Q: What is the target, and where does the binder sit on it?

A: It is a THUMP domain-containing protein from Thermoprotei, possibly just one domain of it. The site spans a helical face and the neighbouring strands and loops. Every structure and binding outcome here is computed, and none is measured.

Q: The target sequence is: MYSLKAIITVDYGKELRASLEIGDTLYPYDNLVRVGCSSYGGVLLLYTSLTYEDVVNLLRKSKLVYVKSITKVDICCPDDKELLMRCISEYLSSINAKVGKIKIYERGNLKKYLRDIYNFIKSFYERNSRLKLYIAPVDYKVCIGLTVNEV

The starting minibinder, 67 residues long, is: GPKYPPERMKFYKEFRAEFLEKEVRKYEAQGFSKSEAERLVLNIKNYGPSPEEIDKRFEEYKKRKGQ

Predicted starting complex, target first:
């Protein structure tokens, strides 16, 4: 079974249609691809062996109308302030990474300690870094991913 | 390029769409709204039949079409 590769936001109410289009686009390259729903409306979970970069390239070529964002998932952490901060710290330290941009999806329990998370992450900030850190709450976890040149 | 020829992909798309539609109707018959049923199907049935099962049915389909 594949791990979670990406969190995909789509137009609310279009989850099934978007899931079919995403799956059909990726299936020729990964016939075990799966797309599921999270507990949040418009938030889909992509499971695939394809790299995040391949997923983004393939989906962009298809011009999927309902897809708003494709967020990379490298690991998923517990949805608890202290455990999340430790998890992020261990991940970034393990790859000796500093980040230049941070995007936090403000949903779920994370909203209650968002300021503390921002303050914590400042110690990993470096203005000249081309790395962008994504923090995406999904269901009972907070998933994080690191990308280069988002734009 | 693509792992499958166009005819195989067309078969897959039609089969999967029909499969999921039938599963949605089963949940609707149990009293769920269409949106609730779609979410349940995506979370429970989104993997559909295995690639091997789809391959098997595609070969049967080709035989019926005169190969």
């Amino acid at each position: 079974m594949y791990s979670l590769k990406a969190i995909i936001t789509v137009d609310y109410g279009k989850e099934l249609r978007a899931s079919l289009e995403i799956g059909d686009t990726l299936y020729p390259y990964d016939n075990l691809v799966r797309v599921g729903c999270s507990s949040y409306g418009g938030v889909l979970l992509l499971y695939t062996s394809l790299t995040y970069e391949d997923v983004v390239n393939l989906l962009r070529k298809s011009k999927l109308v309902y897809v708003k964002s494709i967020t990379k998932v490298d690991i998923c952490c517990p949805d608890d302030k202290e455990l999340l901060m430790r998890c992020i710290s261990e991940y970034l330290s393990s790859i000796n990474a500093k980040v230049g941009k941070i995007k936090i999806y403000e949903r779920g329990n994370l909203k209650k300690y968002l300021r503390d998370i921002y303050n914590f992450i400042k110690s990993f900030y470096e203005r000249n870094s081309r790395l962008k850190l994504y923090i995406a709450p999904v269901d009972y976890k907070v998933c994080i991913g690191l990308t280069v040149n988002e734009v | 390029g693509p792992k499958y020829p166009p005819e195989r992909m067309k078969f897959y798309k039609e089969f999967r769409a029909e499969f999921l539609e039938k599963e949605v109707r089963k949940y609707e018959a149990q009293g769920f709204s269409k949106s609730e049923a779609e979410r349940l199907v995506l979370n429970i049935k989104n993997y559909g039949p295995s690639p091997e099962e789809i391959d098997k049915r595609f070969e049967e389909y080709k035989k019926r079409k005169g190969q």

How do they meet?

A: The binder's first helix lies against target Leu20, Asp24, Tyr27 and Pro28. Its second helix meets target Glu15, Leu16, Ser19, Cys37 and Ser38, and its third reaches target Asn31 and Leu32. This design is the current lead until another beats it.

Q: Pro2Thr/Asn43Val changes two binder loops. Pro2 grazes target Pro28 and Tyr29, while Asn43 rests on target Cys37 and hydrogen-bonds to its backbone. How does the affinity compare with the lead's?

A: It is predicted to fall short, and no reliable bound arrangement emerges. Losing the hydrogen bond is a plausible cause, though this pair alone cannot assign blame.

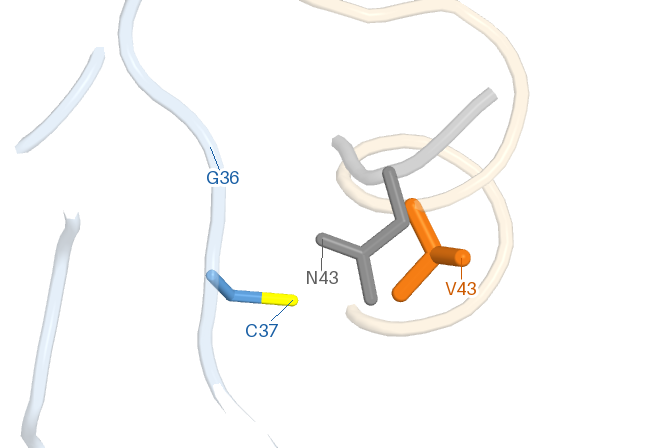
Asn43Val beside target Gly36 and Cys37, with the old side chain gray, the new one orange and target residues blue. Each close-up shows one of several predicted models, with close polar atoms joined by dashes; a bond that most other predictions lack is treated as absent in the text.

Q: In the first helix, Val24 brushes target Leu16, and loop residue Asn46 brushes target Arg34 and Val35. How does Val24Leu/Asn46Met fare?

A: About equally, by prediction, so the lead stays. Met46 settles against target Leu20 and Val35, and binder Pro2 against target Tyr29. However, binder Lys3 and Leu42 lose their packing with target Pro28 and Leu16 respectively, which may cancel the gains.

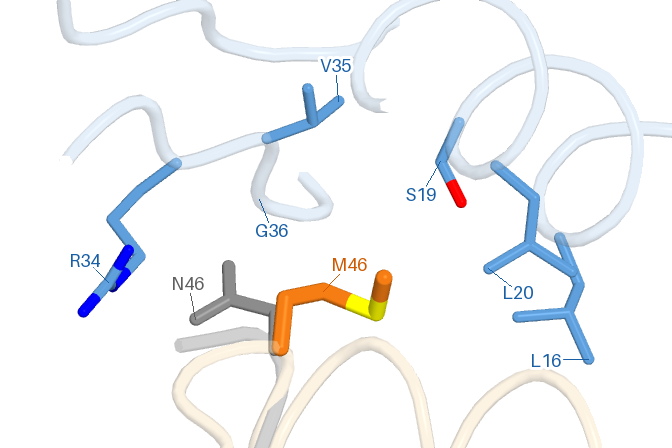
Asn46Met near target Leu20, Arg34 and Val35.

Q: Would Asn43Val alone, replacing that hydrogen-bonding partner of target Cys37, strengthen the grip?

A: No, it weakens the predicted grip and leaves the binder's placement uncertain. Valine's side chain cannot hydrogen-bond as an amide does, which could also account for the earlier Pro2Thr/Asn43Val result.

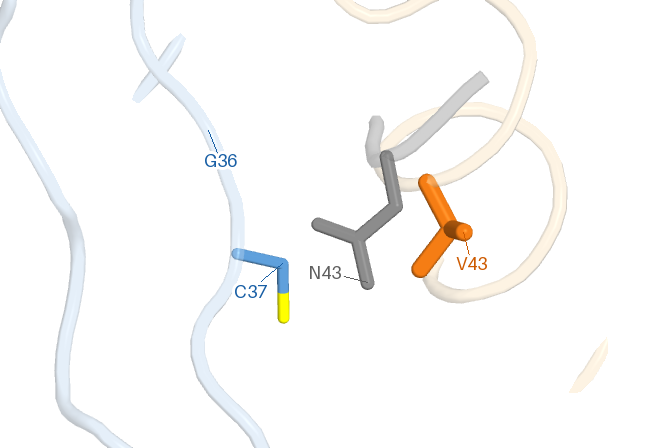
Asn43Val with target Gly36 and Cys37.

Q: Met9, in the first helix, lies against target Tyr27 and Pro28, and the binder's loop residue Tyr47 against target Arg34. Does Met9Arg/Tyr47Gln hold the target more firmly?

A: No, less firmly in the prediction, with no dependable pose. Arginine adds charge at a largely nonpolar contact, and glutamine removes an aromatic surface. Either could be responsible.

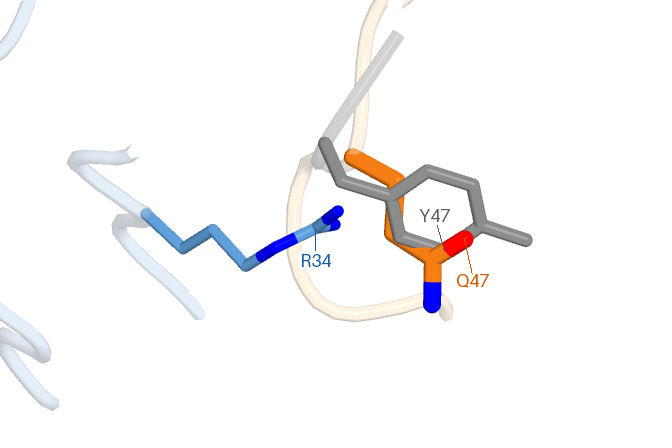
Binder Tyr47Gln beside target Arg34.

Q: Arg39, in the second helix, leans on target Cys37 and hydrogen-bonds to the backbone of target Ser38. How does Arg39Asn compare with the current lead?

A: Its computed affinity is lower, and its contacts are unresolved. Asparagine can form hydrogen bonds too, but is probably too short to make this one.

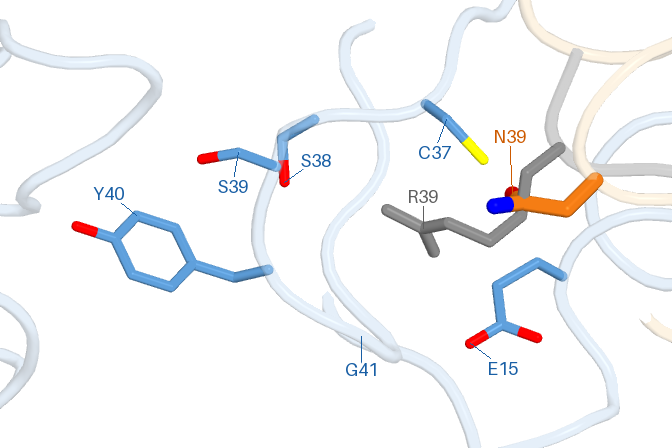
Arg39Asn near target Glu15, Cys37 and Ser38.

Q: Neither Pro5 nor Gly48, both in binder loops, keeps a steady contact with the target. How does Pro5Ser/Gly48Gln fare?

A: It is predicted to fare better and becomes the current lead. Gln48 just reaches target Val33, and binder Pro2 now rests on target Tyr29. These small changes hardly explain the gain, and neither mutation can be credited separately.

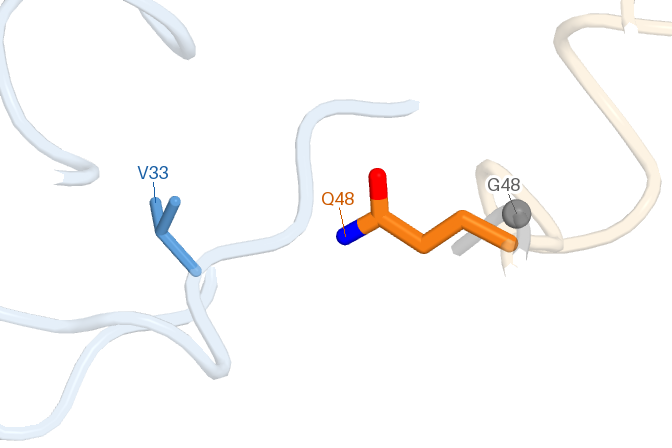
Gly48Gln beside target Val33.

Q: Binder Tyr12, in the first helix, sits against target Tyr27, while Asn46 now has no stable contact. Would Tyr12Trp/Asn46Asp strengthen the grip?

A: No, the modelled grip is far weaker, with no trustworthy placement. Tryptophan may crowd target Tyr27, or the new negative charge may disturb the binder's loop.

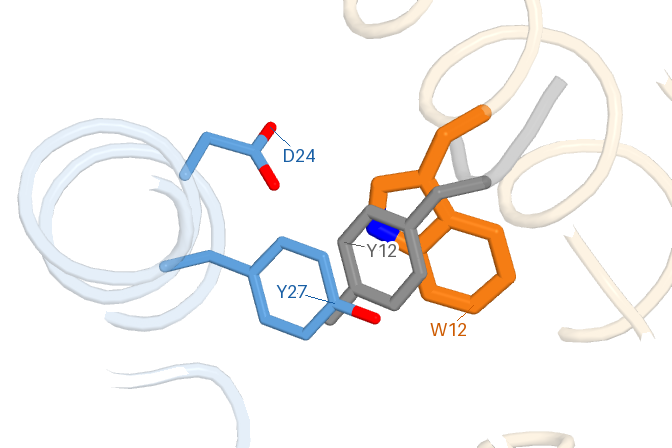
Tyr12Trp near target Asp24 and Tyr27.

Q: Ser35, in the second helix, has no lasting contact with the target. Does Ser35Leu bind more firmly?

A: No, it is expected to bind about as firmly and is not kept. Leu35 reaches target Gly13, but this extra contact apparently adds little.

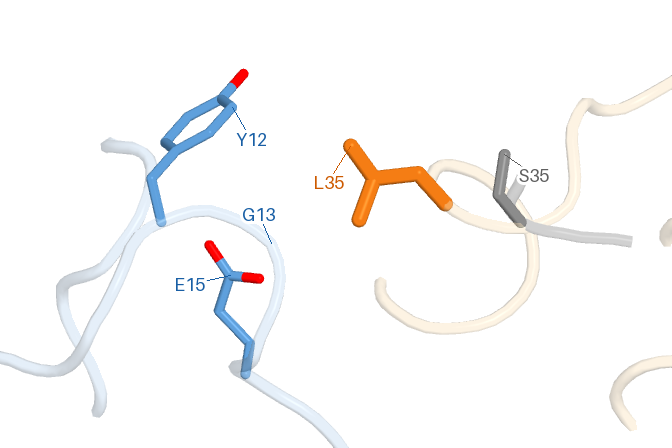
Ser35Leu with target Tyr12, Gly13 and Glu15.

Q: The binder's Leu20, in the first helix, meets the target's own Leu20, and Glu38, in the second, meets target Leu16. How does Leu20Pro/Glu38Gln compare with the lead?

A: It falls far short in predicted affinity, and no clear pose emerges. Proline tends to break helices, making it the likelier culprit, but the milder Glu38Gln cannot be ruled out.

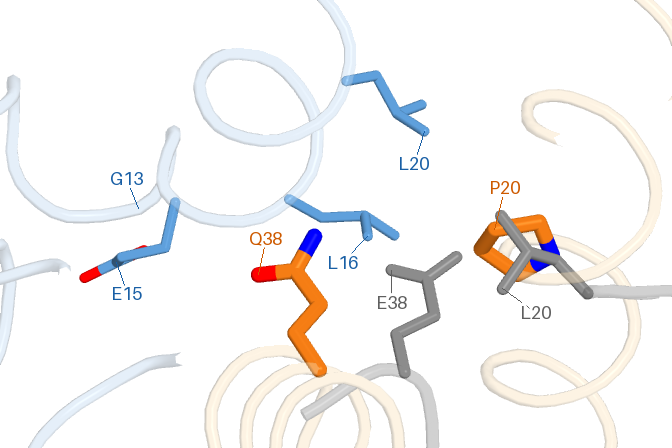
Binder Leu20Pro/Glu38Gln near target Glu15, Leu16 and Leu20.

Q: How does Tyr12Ile fare, replacing the binder ring that lies against target Tyr27?

A: Far better, by prediction, and it becomes the current lead. Ile12 keeps that contact, while binder Tyr4, Met9 and Arg16 gain packing with target Pro28, Asp24 and Tyr27 respectively. Binder Lys3 and Arg8 lose hydrogen bonds, and Tyr4 loses its packing with target Asn31. A smaller nonpolar side chain may let the helix seat better, which also fits the poor showing of the design carrying tryptophan here.

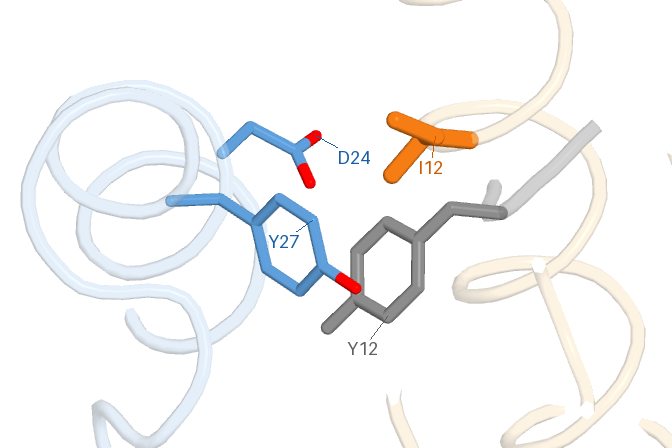
Tyr12Ile beside target Asp24 and Tyr27.

Q: Leu42, in the second helix, nestles among target Glu15, Leu16 and Cys37. Would Leu42Tyr strengthen the grip?

A: No, it greatly weakens the computed grip, and the binder cannot be placed reliably. The space between the target's helix and strand probably cannot accommodate the ring.

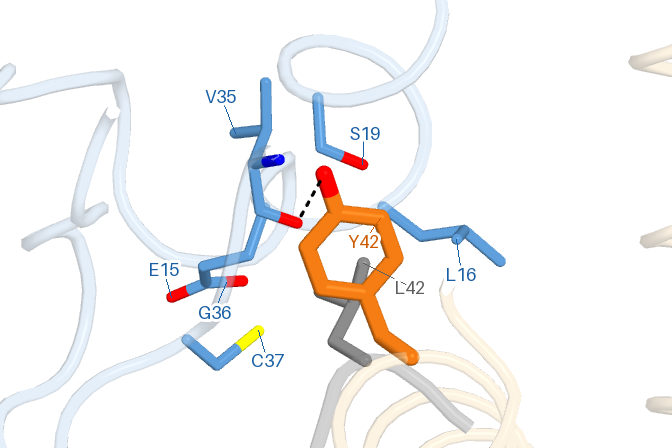
Leu42Tyr among target Glu15, Leu16, Ser19 and Cys37.

Q: Arg39Val/Leu42Thr replaces that same leucine and the arginine touching target Cys37 and Ser38. Is the target held more firmly?

A: No, far less firmly in the prediction, with the pose unresolved. Valine cannot make arginine's side-chain hydrogen bond, and threonine offers less nonpolar surface than leucine, so both may contribute.

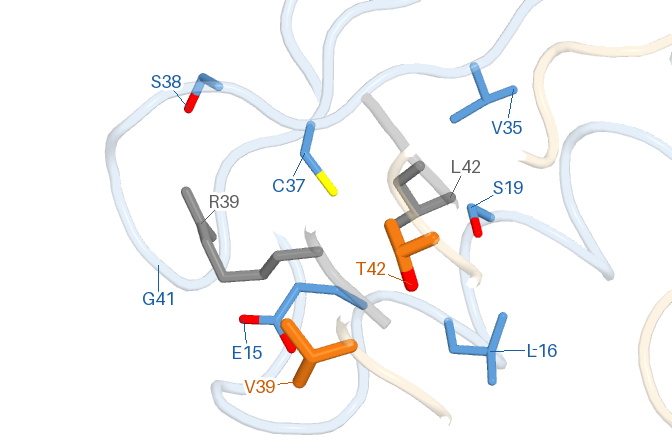
Arg39Val/Leu42Thr near target Glu15, Leu16, Cys37 and Ser38.

Q: In the current lead, the binder's loop residue Tyr47 no longer has a steady target contact. How does Tyr47Glu compare?

A: It outperforms the lead in predicted affinity and replaces it. Glu47 makes no steady contact either, but binder Ala17 now meets target Leu20, and backbone hydrogen bonds link binder Leu42 to target Cys37 and binder Ile44 to target Arg34. The benefit seems indirect, perhaps through a resettled loop or general attraction to the positive charge of target Arg34.

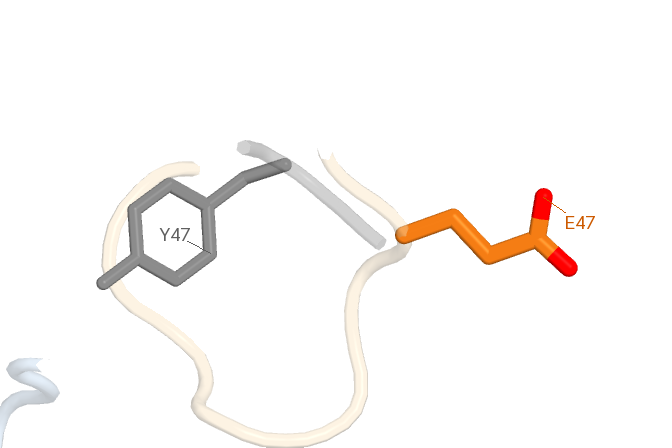
Tyr47Glu, with the old binder laid onto the new pose and no target residue near enough to draw.

Q: Gly1, at the binder's tip, skims target Tyr29. How does Gly1Gln fare?

A: About equally in the prediction, so it is not carried forward. Gln1 touches the same ring just as lightly, suggesting that this end contributes little.

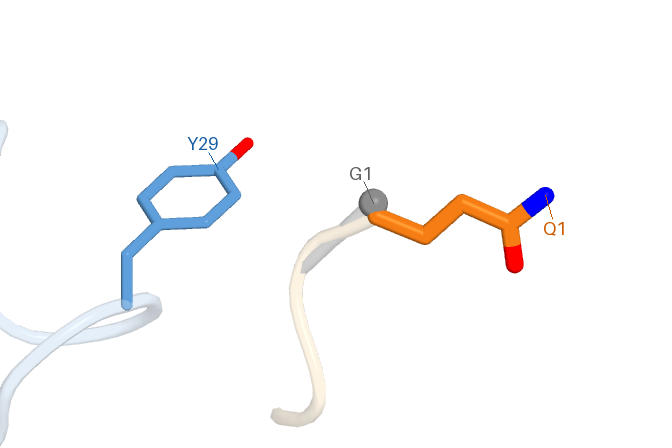
Gly1Gln beside target Tyr29.

Q: Binder Leu42 now has its backbone bond to target Cys37 as well as its packing with target Glu15, Leu16 and Cys37. Would Leu42Lys strengthen the grip?

A: No, binding is predicted to be far weaker, with no credible pose. Although target Glu15 is nearby, burying a charge in this partly nonpolar space probably costs too much. Together with the tyrosine and threonine designs, this suggests that both leucine's size and its nonpolar character matter.

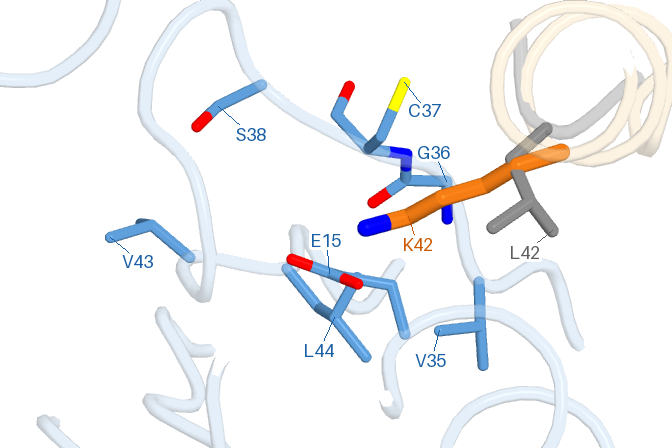
Leu42Lys, laid onto the earlier design's pose, near target Glu15, Val35 and Cys37.

Q: Loop residue Ile44 lies against target Met1, Arg34 and Tyr47, and its backbone hydrogen-bonds to that arginine. Does Ile44Ala hold the target more firmly?

A: No, less firmly, as modelled. Ala44 has no stable contact, binder Asn46 and Gln48 let go of target Arg34, and Leu42 loses its backbone bond, although binder Asn43 regains its hold on target Cys37. A methyl group seems too small to anchor this loop.

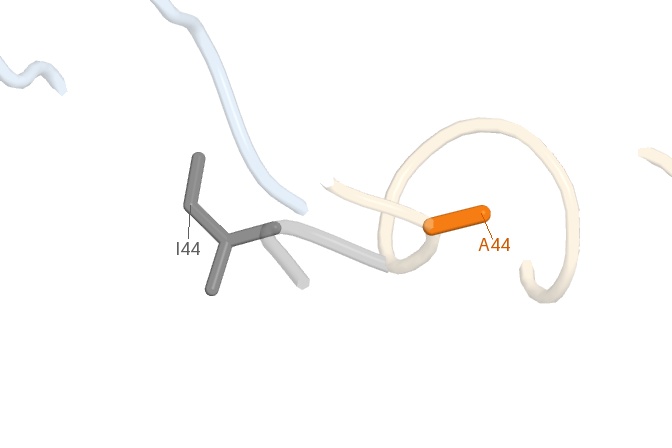
Ile44Ala, with the old binder laid onto the new pose and no target residue close enough to show.

Q: How does Ile44Pro, at that same contact with target Met1, Arg34 and Tyr47, compare with the lead?

A: Its predicted affinity matches closely, so isoleucine stays. Pro44 keeps the backbone bond to target Arg34 and rests on target Gly36 and Tyr47. Its ring may supply the packing and loop support that alanine lacks.

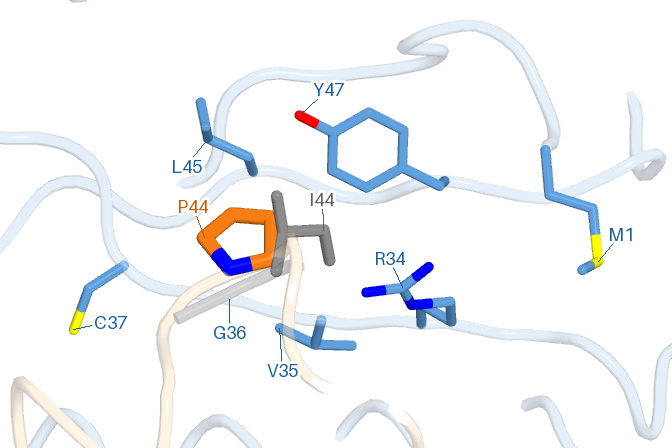
Ile44Pro among target Met1, Arg34, Gly36 and Tyr47.

Q: Binder Val24 still only brushes target Leu16. How does Val24Ile fare?

A: About equally, by prediction, and the lead is unchanged. Ile24 makes fuller contact with target Leu16, and binder Leu42 reaches target Ser19, but binder Ala17 loses target Leu20. As in the design with leucine here, extra bulk brings no evident benefit.

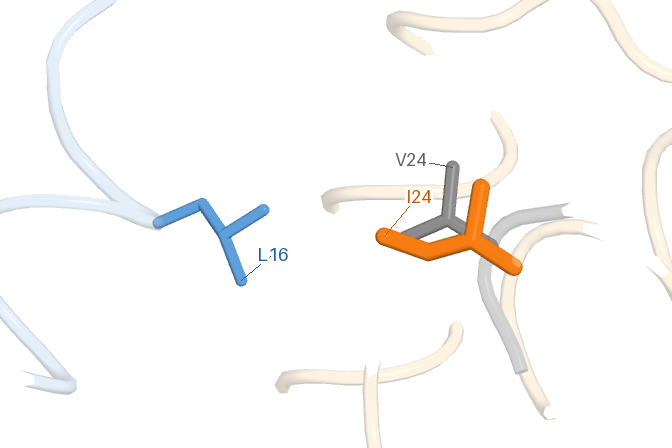
Val24Ile beside target Leu16.

Q: Which design is best overall?

A: The one carrying Pro5Ser/Tyr12Ile/Tyr47Glu/Gly48Gln. It is predicted to bind far better than the start, with a confidently modelled interface. Its sequence is: GPKYSPERMKFIKEFRAEFLEKEVRKYEAQGFSKSEAERLVLNIKNEQPSPEEIDKRFEEYKKRKGQ

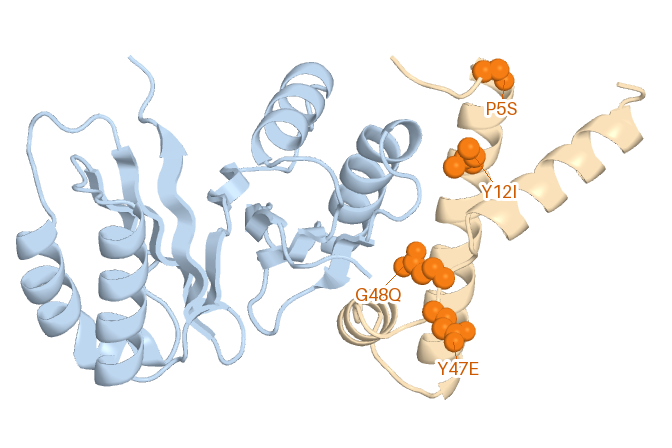
The whole final complex, with the target pale blue, the binder pale orange and side chains that differ from the start as orange spheres.

Q: What does this target want from a binder?

A: Along the target's helical face, the predictions favor a compact nonpolar residue, Ile12, against target Tyr27. Around it, binder Tyr4 and Met9 cover target Pro28, Arg16 forms a salt bridge with target Asp24, and binder Leu20 meets target Leu16 and Leu20.

Near target Cys37, they favor leucine at binder position 42 and a long hydrogen-bond donor, arginine, at 39. The following loop does best with isoleucine or proline at 44 and backbone bonds to target Arg34. Glutamate at 47 helps without a steady contact, and asparagine beats valine at 43, at least in the starting design.

The predictions argue against a bulky ring or a charge at binder position 42, a short side chain at 39 and alanine at 44. Paired mutations also cast suspicion on tryptophan at 12 and proline at 20. Larger side chains at 1, 24 and 35 leave expected binding about where it is.